Q: The target is a NIPSNAP domain-containing protein from Betaproteobacteria.

Target sequence: MQVFVGIWRPTEQWLALSRPARTAYLSKLSAATRLRLGVKAESIAWAENINPESTERTQFFCVWRFPTEAMGEQYLAVLAEHQWNDYFETESFYGAPKTPFDVMTKHVML

Starting minibinder sequence: SNLSPEELLEKKADKIFEAKGVPPEEAKRIKENALRILEDFQEEEGEGGDPEAEIQAILNILEIVTPPA

Predicted complex (target, then binder):
Amino acid sequence: MQVFVGIWRPTEQWLALSRPARTAYLSKLSAATRLRLGVKAESIAWAENINPESTERTQFFCVWRFPTEAMGEQYLAVLAEHQWNDYFETESFYGAPKTPFDVMTKHVML
Amino acid sequence: SNLSPEELLEKKADKIFEAKGVPPEEAKRIKENALRILEDFQEEEGEGGDPEAEIQAILNILEIVTPPA
């Protein structure tokens, strides 16, 4: 089990595409992601960042839950194969889910 | 098919929402946005467009971003 968080913003290369070209790209990427990960990969949430203290008002983020770490690696591979980072500046964070108690007590033991 | 592109998109999208347990109010908002995207495709391509391909593109995105129930 892996929790994956992706944060991104569009580049000028993305913004230069027509709306149909953007839709076609996202369609191909979505189909490739479904094919590679299957139905067990769970898209948890998708959101636009509206925090005014962030430097990137158009920044978006998503949360996935993957059954395995290997599936998270496959997701990153699909993004790379489709030149995601040409169109989007991205950060990602991922790890095994922990209980809130485990995380909070980890801070004591650091 | 005897269905308009708009009707076909809504029918197929509703199957996705049913399968994934999407609440009706959320499904309504998503369909409104999907119909707007379809309209943008049709305006860009005019008579040379392929409505079934355009609908399938929209459905591929819906499939990946809508979590299972």
């Amino acid at each position: 089990m892996q929790v994956f968080v992706g944060i991104w913003r569009p580049t000028e290369q993305w913004l230069a595409l027509s709306r149909p070209a953007r839709t076609a790209y996202l369609s191909k990427l979505s189909a490739a992601t479904r094919l590679r990960l299957g139905v067990k990969a769970e898209s948890i949430a998708w959101a636009e960042n509206i925090n005014p203290e962030s430097t990137e008002r158009t920044q978006f983020f998503c949360v996935w839950r993957f059954p395995t770490e290997a599936m998270g690696e496959q997701y990153l591979a699909v993004l790379a194969e489709h030149q995601w980072n040409d169109y989007f500046e991205t950060e990602s964070f991922y790890g095994a889910p922990k209980t809130p108690f485990d995380v909070m007590t980890k801070h004591v033991m650091l | 098919s005897n269905l308009s592109p708009e009707e076909l998109l809504e029918k197929k999208a509703d199957k996705i929402f049913e399968a994934k347990g999407v609440p009706p109010e959320e499904a309504k908002r998503i369909k409104e946005n999907a119909l707007r995207i379809l309209e943008d495709f049709q305006e860009e391509e005019g008579e040379g467009g392929d409505p079934e391909a355009e609908i399938q593109a929209i459905l591929n995105i819906l499939e990946i971003v809508t979590p299972p129930a």

A: Every structure and outcome here is a computed prediction, not a laboratory measurement.

Q: In the binder, Ile37 in helix 2 has no lasting target contact, while Ile64 in helix 3 lies against target Ser30, Thr33, Arg34 and Trp64. Is changing isoleucine 37 to phenylalanine and isoleucine 64 to arginine likely to harm binding?

A: Yes, it is predicted to be harmful. The binder cannot be placed reliably, so its new contacts are unknown. Arginine may be too long and charged for the space isoleucine fills, though the phenylalanine could also contribute.

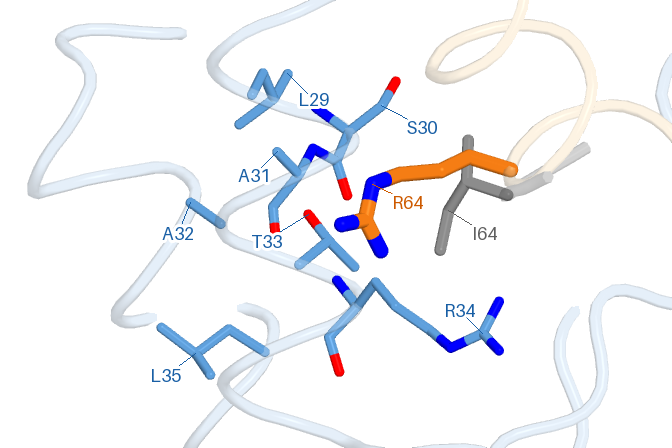
Isoleucine 64 to arginine, overlaid on the earlier pose, with the old side chain gray, the new one orange and target Leu29 through Leu35 blue. Only one of the repeated predictions is pictured each time, with dashes for its possible hydrogen bonds; the discussion ignores those that don't recur across predictions.

Q: In binder helix 3, Ile61 rests on target Leu26 and Ser27, and Glu63 forms a salt bridge with target Arg34. How would isoleucine 61 to lysine with glutamate 63 to tyrosine change the interaction?

A: It is predicted to weaken it greatly. No dependable binding arrangement emerges. Putting a charge beside a target leucine while removing a salt bridge could be costly on both counts.

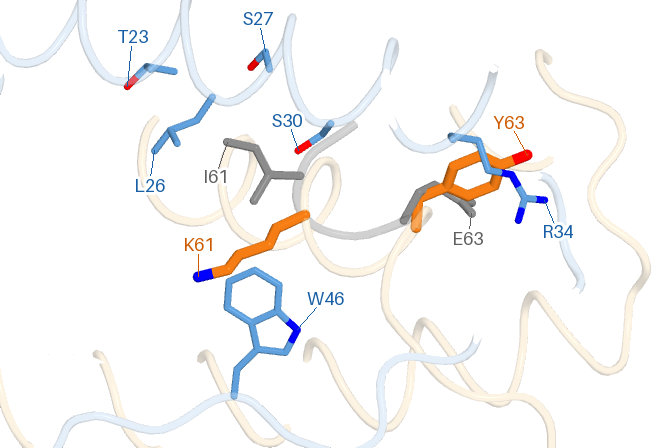
Isoleucine 61 to lysine and glutamate 63 to tyrosine, near target Leu26, Ser27 and Arg34.

Q: Next come isoleucine 37 to methionine, where there is no stable contact, and isoleucine 64 to leucine, against target Ser30, Thr33, Arg34 and Trp64. What is the predicted consequence?

A: Improvement, and a large one, so both changes carry forward. Met37 reaches target Thr23, and Leu64 keeps the same partners. Binder Asp40 also settles against target Arg19, and the backbone of binder Ala57 hydrogen-bonds to target Ser27. Methionine's flexible reach or leucine's different branching may seat the helices better.

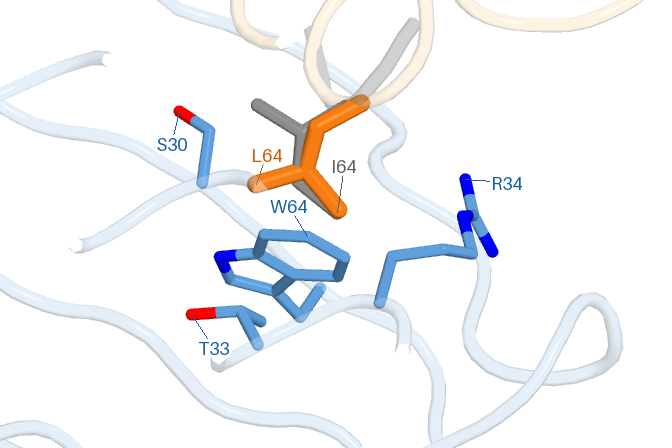
Isoleucine 64 to leucine, among target Ser30, Thr33, Arg34 and Trp64.

Q: Binder Ile61 contacts target Leu26 and Ser27, and Pro67, in the binder's closing loop, grazes target Ser43. With isoleucine 61 to leucine and proline 67 to tyrosine, does the design bind less or more avidly than the best design so far?

A: Less avidly, by prediction. Leu61 keeps those partners, but Tyr67 finds no lasting one. Binder Met37 leaves target Thr23, and binder Leu64 leaves target Thr33 and Arg34, suggesting that the binder shifts into a poorer fit.

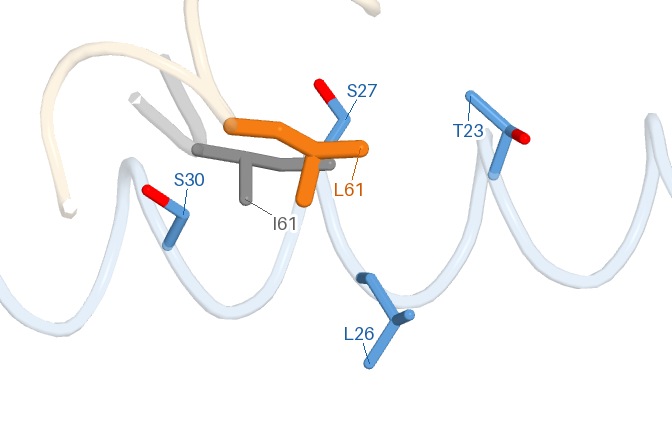
Isoleucine 61 to leucine, beside target Thr23, Leu26, Ser27 and Ser30.

Q: Phe41 in binder helix 2 covers target Pro20 and Thr23, while binder Leu64 meets target Ser30, Thr33, Arg34 and Trp64. Any binding benefit from phenylalanine 41 to isoleucine with leucine 64 to glutamine?

A: None. The pair is a large predicted liability. Ile41 retains both neighbours, and Gln64 loses only Trp64. A smaller surface at 41 and a polar amide at 64 may each weaken hydrophobic packing.

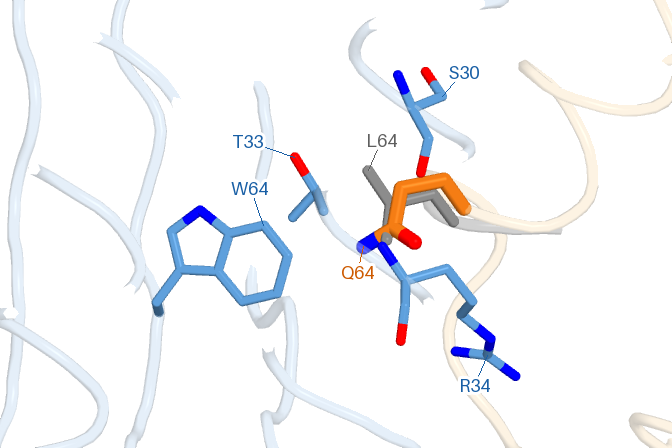
Leucine 64 to glutamine, with target Ser30, Thr33, Arg34 and Trp64.

Q: Against that same target patch, is leucine 64 to glutamate alone likely to harm binding?

A: Yes, harm is predicted. Glu64 hydrogen-bonds to target Ser30 and forms a salt bridge with Arg34, but gives up Thr33 and Trp64. The polar bonds apparently do not repay the lost packing and the cost of drawing a charge out of water.

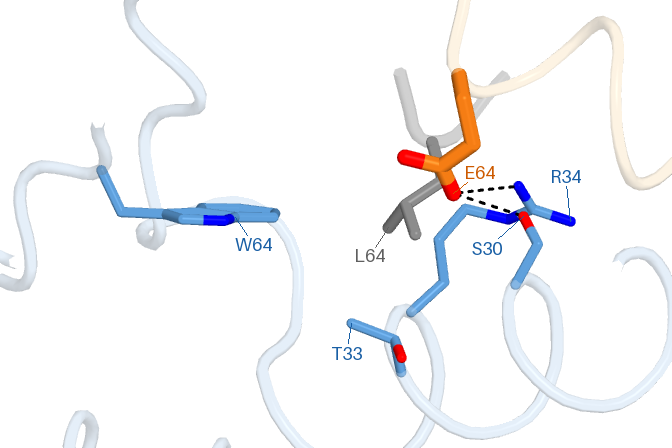
Leucine 64 to glutamate, with target Ser30, Thr33, Arg34 and Trp64.

Q: Glu44 in binder helix 2 hydrogen-bonds to target Ser18 and touches Pro20. Ala57 in binder helix 3 bonds through its backbone to target Ser27. How would glutamate 44 to leucine with alanine 57 to tyrosine change the interaction?

A: It is expected to weaken it sharply. The modelled placement is too uncertain to assign contacts. Leucine cannot make glutamate's side-chain hydrogen bond, and tyrosine may crowd the target helix, but neither cause is isolated.

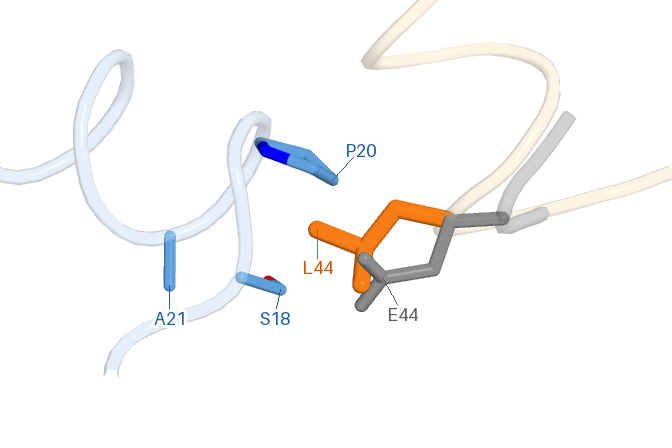
Glutamate 44 to leucine, overlaid on the earlier pose near target Ser18, Pro20 and Ala21.

Q: Neither Phe17 in binder helix 1 nor Arg36 in helix 2 touches the target consistently. What follows from phenylalanine 17 to leucine with arginine 36 to glutamate?

A: Improvement, predicted to be large, and both changes are kept. Glu36 forms a salt bridge with target Arg19, while Leu17 has no regular partner. Farther away, the backbone of binder Val65 gains hydrogen bonds to target Ser43 and Trp46, and binder Pro67 meets target Ile44. Removing arginine near Arg19 or adjusting the binder's own packing might help, so the salt bridge need not be the cause.

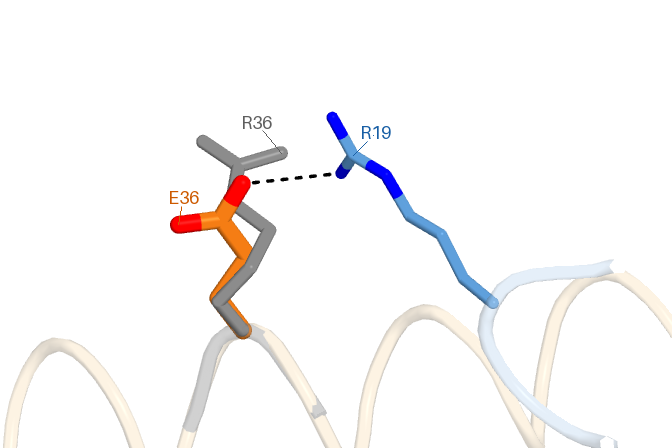
Arginine 36 to glutamate, beside target Arg19.

Q: Binder Glu63 pairs with the charge of target Arg34. With glutamate 63 to tyrosine alone, does the design bind less or more avidly than the best design so far?

A: Less avidly, in the prediction. Tyr63 lies along Arg34 and hydrogen-bonds to it, but the salt bridge disappears, as do binder Val65's backbone bonds. A negative charge seems to suit this position better than a neutral ring.

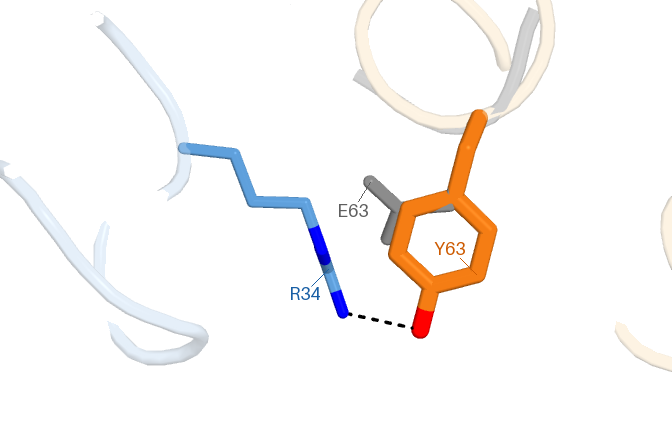
Glutamate 63 to tyrosine, beside target Arg34.

Q: Binder Pro67 now nestles against target Ser43 and Ile44. Any binding benefit from proline 67 to tryptophan?

A: None. It is a predicted liability. Trp67 makes no stable contact. Binder Thr66 gains a hydrogen bond to target Ser43, but binder Val65 loses its own, and binder Leu64 parts from target Thr33 and Trp64. Proline's compact, rigid ring probably helps hold the loop against the target strand.

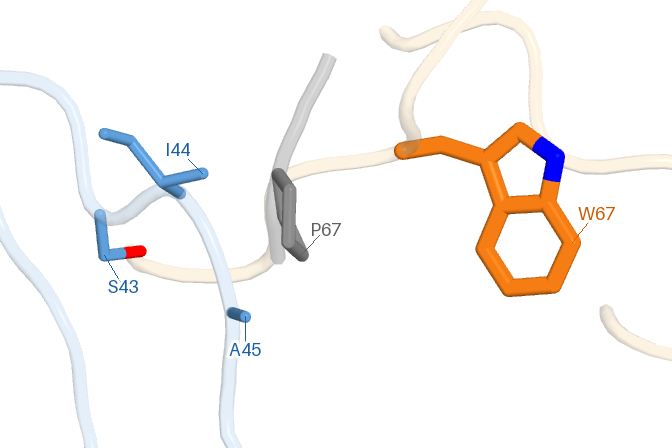
Proline 67 to tryptophan, near target Ser43, Ile44 and Ala45.

Q: Binder Glu63 bridges to target Arg34, and binder Leu64 occupies the patch around target Thr33 and Trp64. Is glutamate 63 to tyrosine together with leucine 64 to glutamate likely to be harmful?

A: Yes, the predicted harm is severe. Tyr63 leans on Arg34, Glu64 touches only target Ser30, and neither forms a salt bridge. Binder Val65's backbone bonds vanish too. Moving the negative charge along by one position apparently rescues nothing.

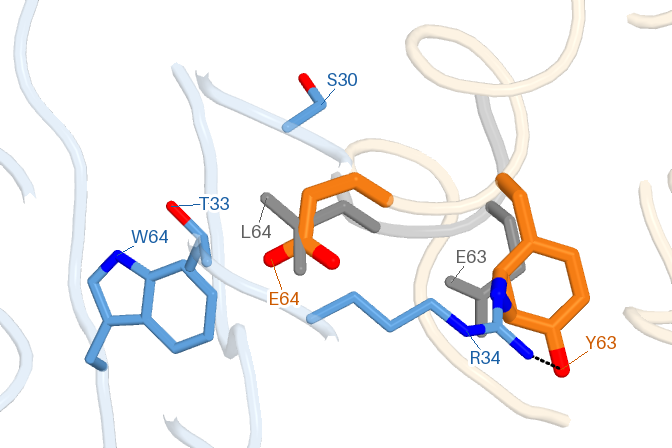
Leucine 64 to glutamate and glutamate 63 to tyrosine, with target Ser30, Thr33, Arg34 and Trp64.

Q: How would leucine 64 to valine, facing target Ser30, Thr33, Arg34 and Trp64, change the interaction?

A: It is predicted to strengthen it, making this the best design so far. Val64 keeps Ser30, Thr33 and Arg34 but no longer reaches Trp64. The contacts do not explain the gain, though a smaller nonpolar side chain may fit with less strain.

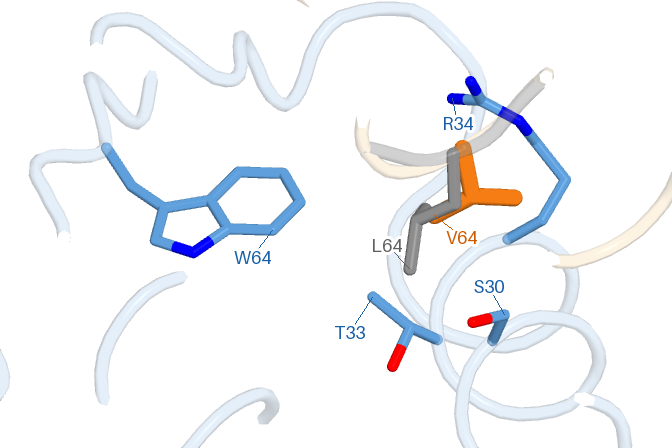
Leucine 64 to valine, with target Ser30, Thr33, Arg34 and Trp64.

Q: Asn60 in binder helix 3 hydrogen-bonds to target Ser27, and Thr66 in the binder's loop just brushes target Ser43. What is the consequence of asparagine 60 to isoleucine with threonine 66 to histidine?

A: None. Predicted binding is about the same, and the changes are not kept. Ile60 rests against target Ser27 and Ala31, while His66 has no settled partner. The added packing may offset the lost hydrogen bond.

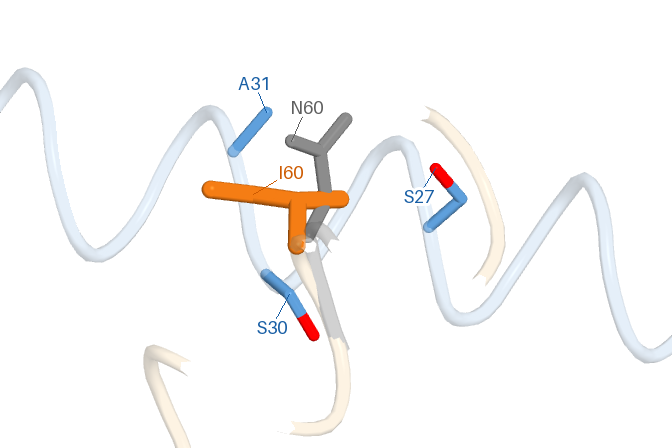
Asparagine 60 to isoleucine, near target Ser27, Ser30 and Ala31.

Q: Binder Glu36 lies against target Arg19 in a salt bridge. With glutamate 36 to valine, does the design bind less or more avidly than the best design so far?

A: About equally avidly, by prediction, so glutamate stays. Val36 only skims Arg19, which suggests that this salt bridge adds little, perhaps because water competes for both charges.

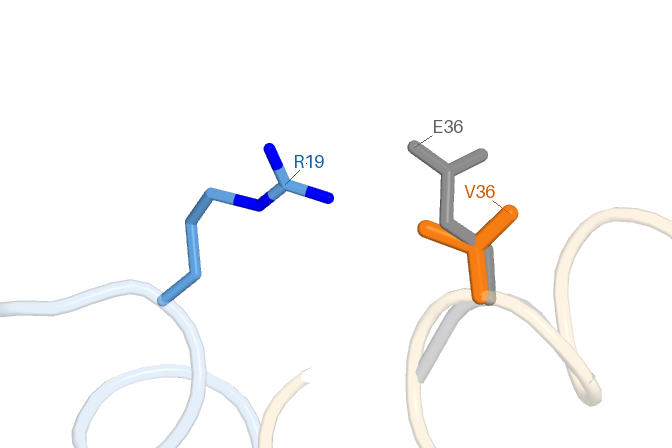
Glutamate 36 to valine, beside target Arg19.

Q: Binder Phe41 covers target Pro20 and Thr23. Val65 in binder helix 3 touches target Trp46 and makes backbone hydrogen bonds to it and Ser43. Any binding benefit from phenylalanine 41 to threonine with valine 65 to phenylalanine?

A: None. This is a major predicted liability. Thr41 loses Thr23, and Phe65 contacts target Ser30 and Trp46 without the backbone bonds. Threonine may cover too little surface, while the ring at 65 may push the backbone off the target strand.

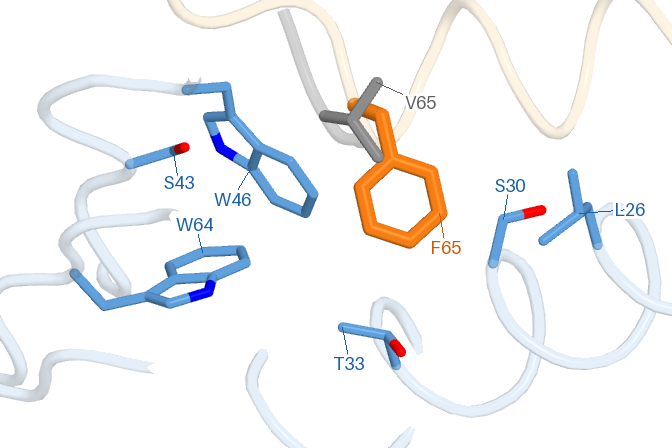
Valine 65 to phenylalanine, near target Ser30, Ser43 and Trp46.

Q: Binder Glu63 pairs with target Arg34, and binder Val65 bonds to target Ser43 and Trp46. Is glutamate 63 to glycine with valine 65 to tyrosine likely to be harmful?

A: Yes, it is expected to be very harmful. Gly63 offers Arg34 only a backbone hydrogen bond, Tyr65 has no lasting contact, and binder Pro67 leaves the target strand. Glycine may loosen the helix, and tyrosine may be too large to fit.

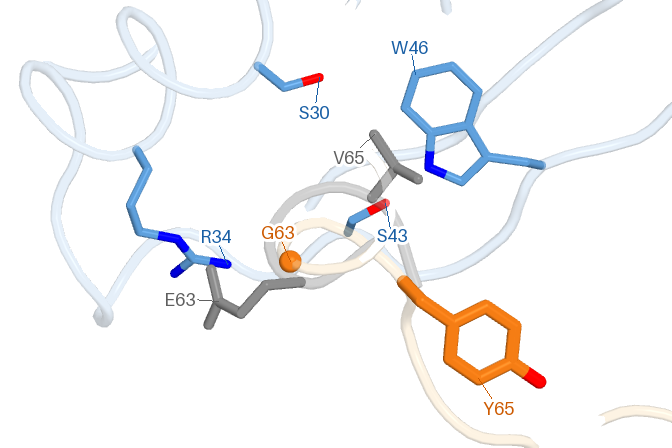
Valine 65 to tyrosine and glutamate 63 to glycine, with target Ser30, Arg34, Ser43 and Trp46.

Q: Binder Val64 sits against target Ser30, Thr33 and Arg34. How would valine 64 to tyrosine change the interaction?

A: It is predicted to weaken it greatly. Tyr64 reaches target Trp46 and Trp64 but loses Arg34, and binder Val65's backbone bonds break. The ring probably wedges the end of the helix away from the target strand.

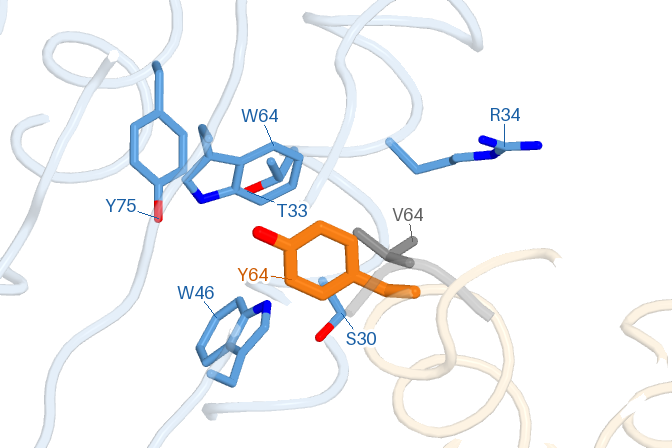
Valine 64 to tyrosine, among target Ser30, Thr33, Arg34, Trp46, Trp64 and Tyr75.

Q: Binder Glu36 still pairs with target Arg19. What is the consequence of glutamate 36 to lysine?

A: None to speak of in the prediction, and glutamate stays. Lys36 has no regular target contact, and binder Asp40 also loses its salt bridge to Arg19. Charge pairing here therefore seems dispensable, leaving the earlier gain from the changes at 17 and 36 without a clear cause.

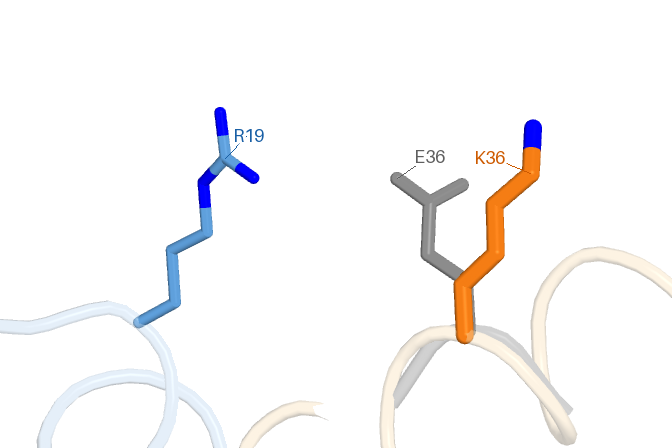
Glutamate 36 to lysine, beside target Arg19.

Q: Which design is best overall?

A: The one combining phenylalanine 17 to leucine, arginine 36 to glutamate, isoleucine 37 to methionine and isoleucine 64 to valine. It is predicted to bind far better than the start, with a confidently modelled interface.

Its sequence is: SNLSPEELLEKKADKILEAKGVPPEEAKRIKENALEMLEDFQEEEGEGGDPEAEIQAILNILEVVTPPA

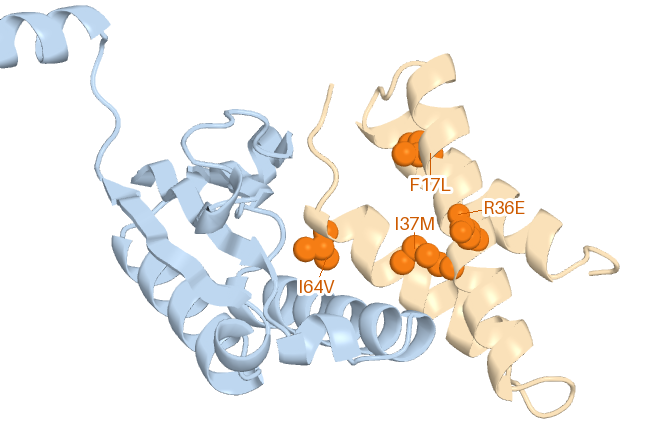
The final complex, with the target pale blue, the binder pale orange and side chains that differ from the start as orange spheres.

Q: What does this target want from a binder?

A: The predictions favor a close fit at the end of binder helix 3. That means glutamate at 63 for target Arg34, a small nonpolar residue such as valine at 64, and proline at 67 against target Ser43 and Ile44. Valine at 65, whose backbone bonds to target Ser43 and Trp46, also appears preferred, although it is only changed alongside other residues.

The same caution applies to binder Met37 and Phe41, which supply nonpolar surface around target Pro20 and Thr23, and to binder Ile61 on target Leu26 and Ser27. Binder position 36 accepts glutamate, valine or lysine. The predictions disfavor charged or polar side chains at 64 and large aromatic rings at 63, 64, 67 and probably 65, where any added contacts come at the expense of backbone bonding between residue 65 and the target strand.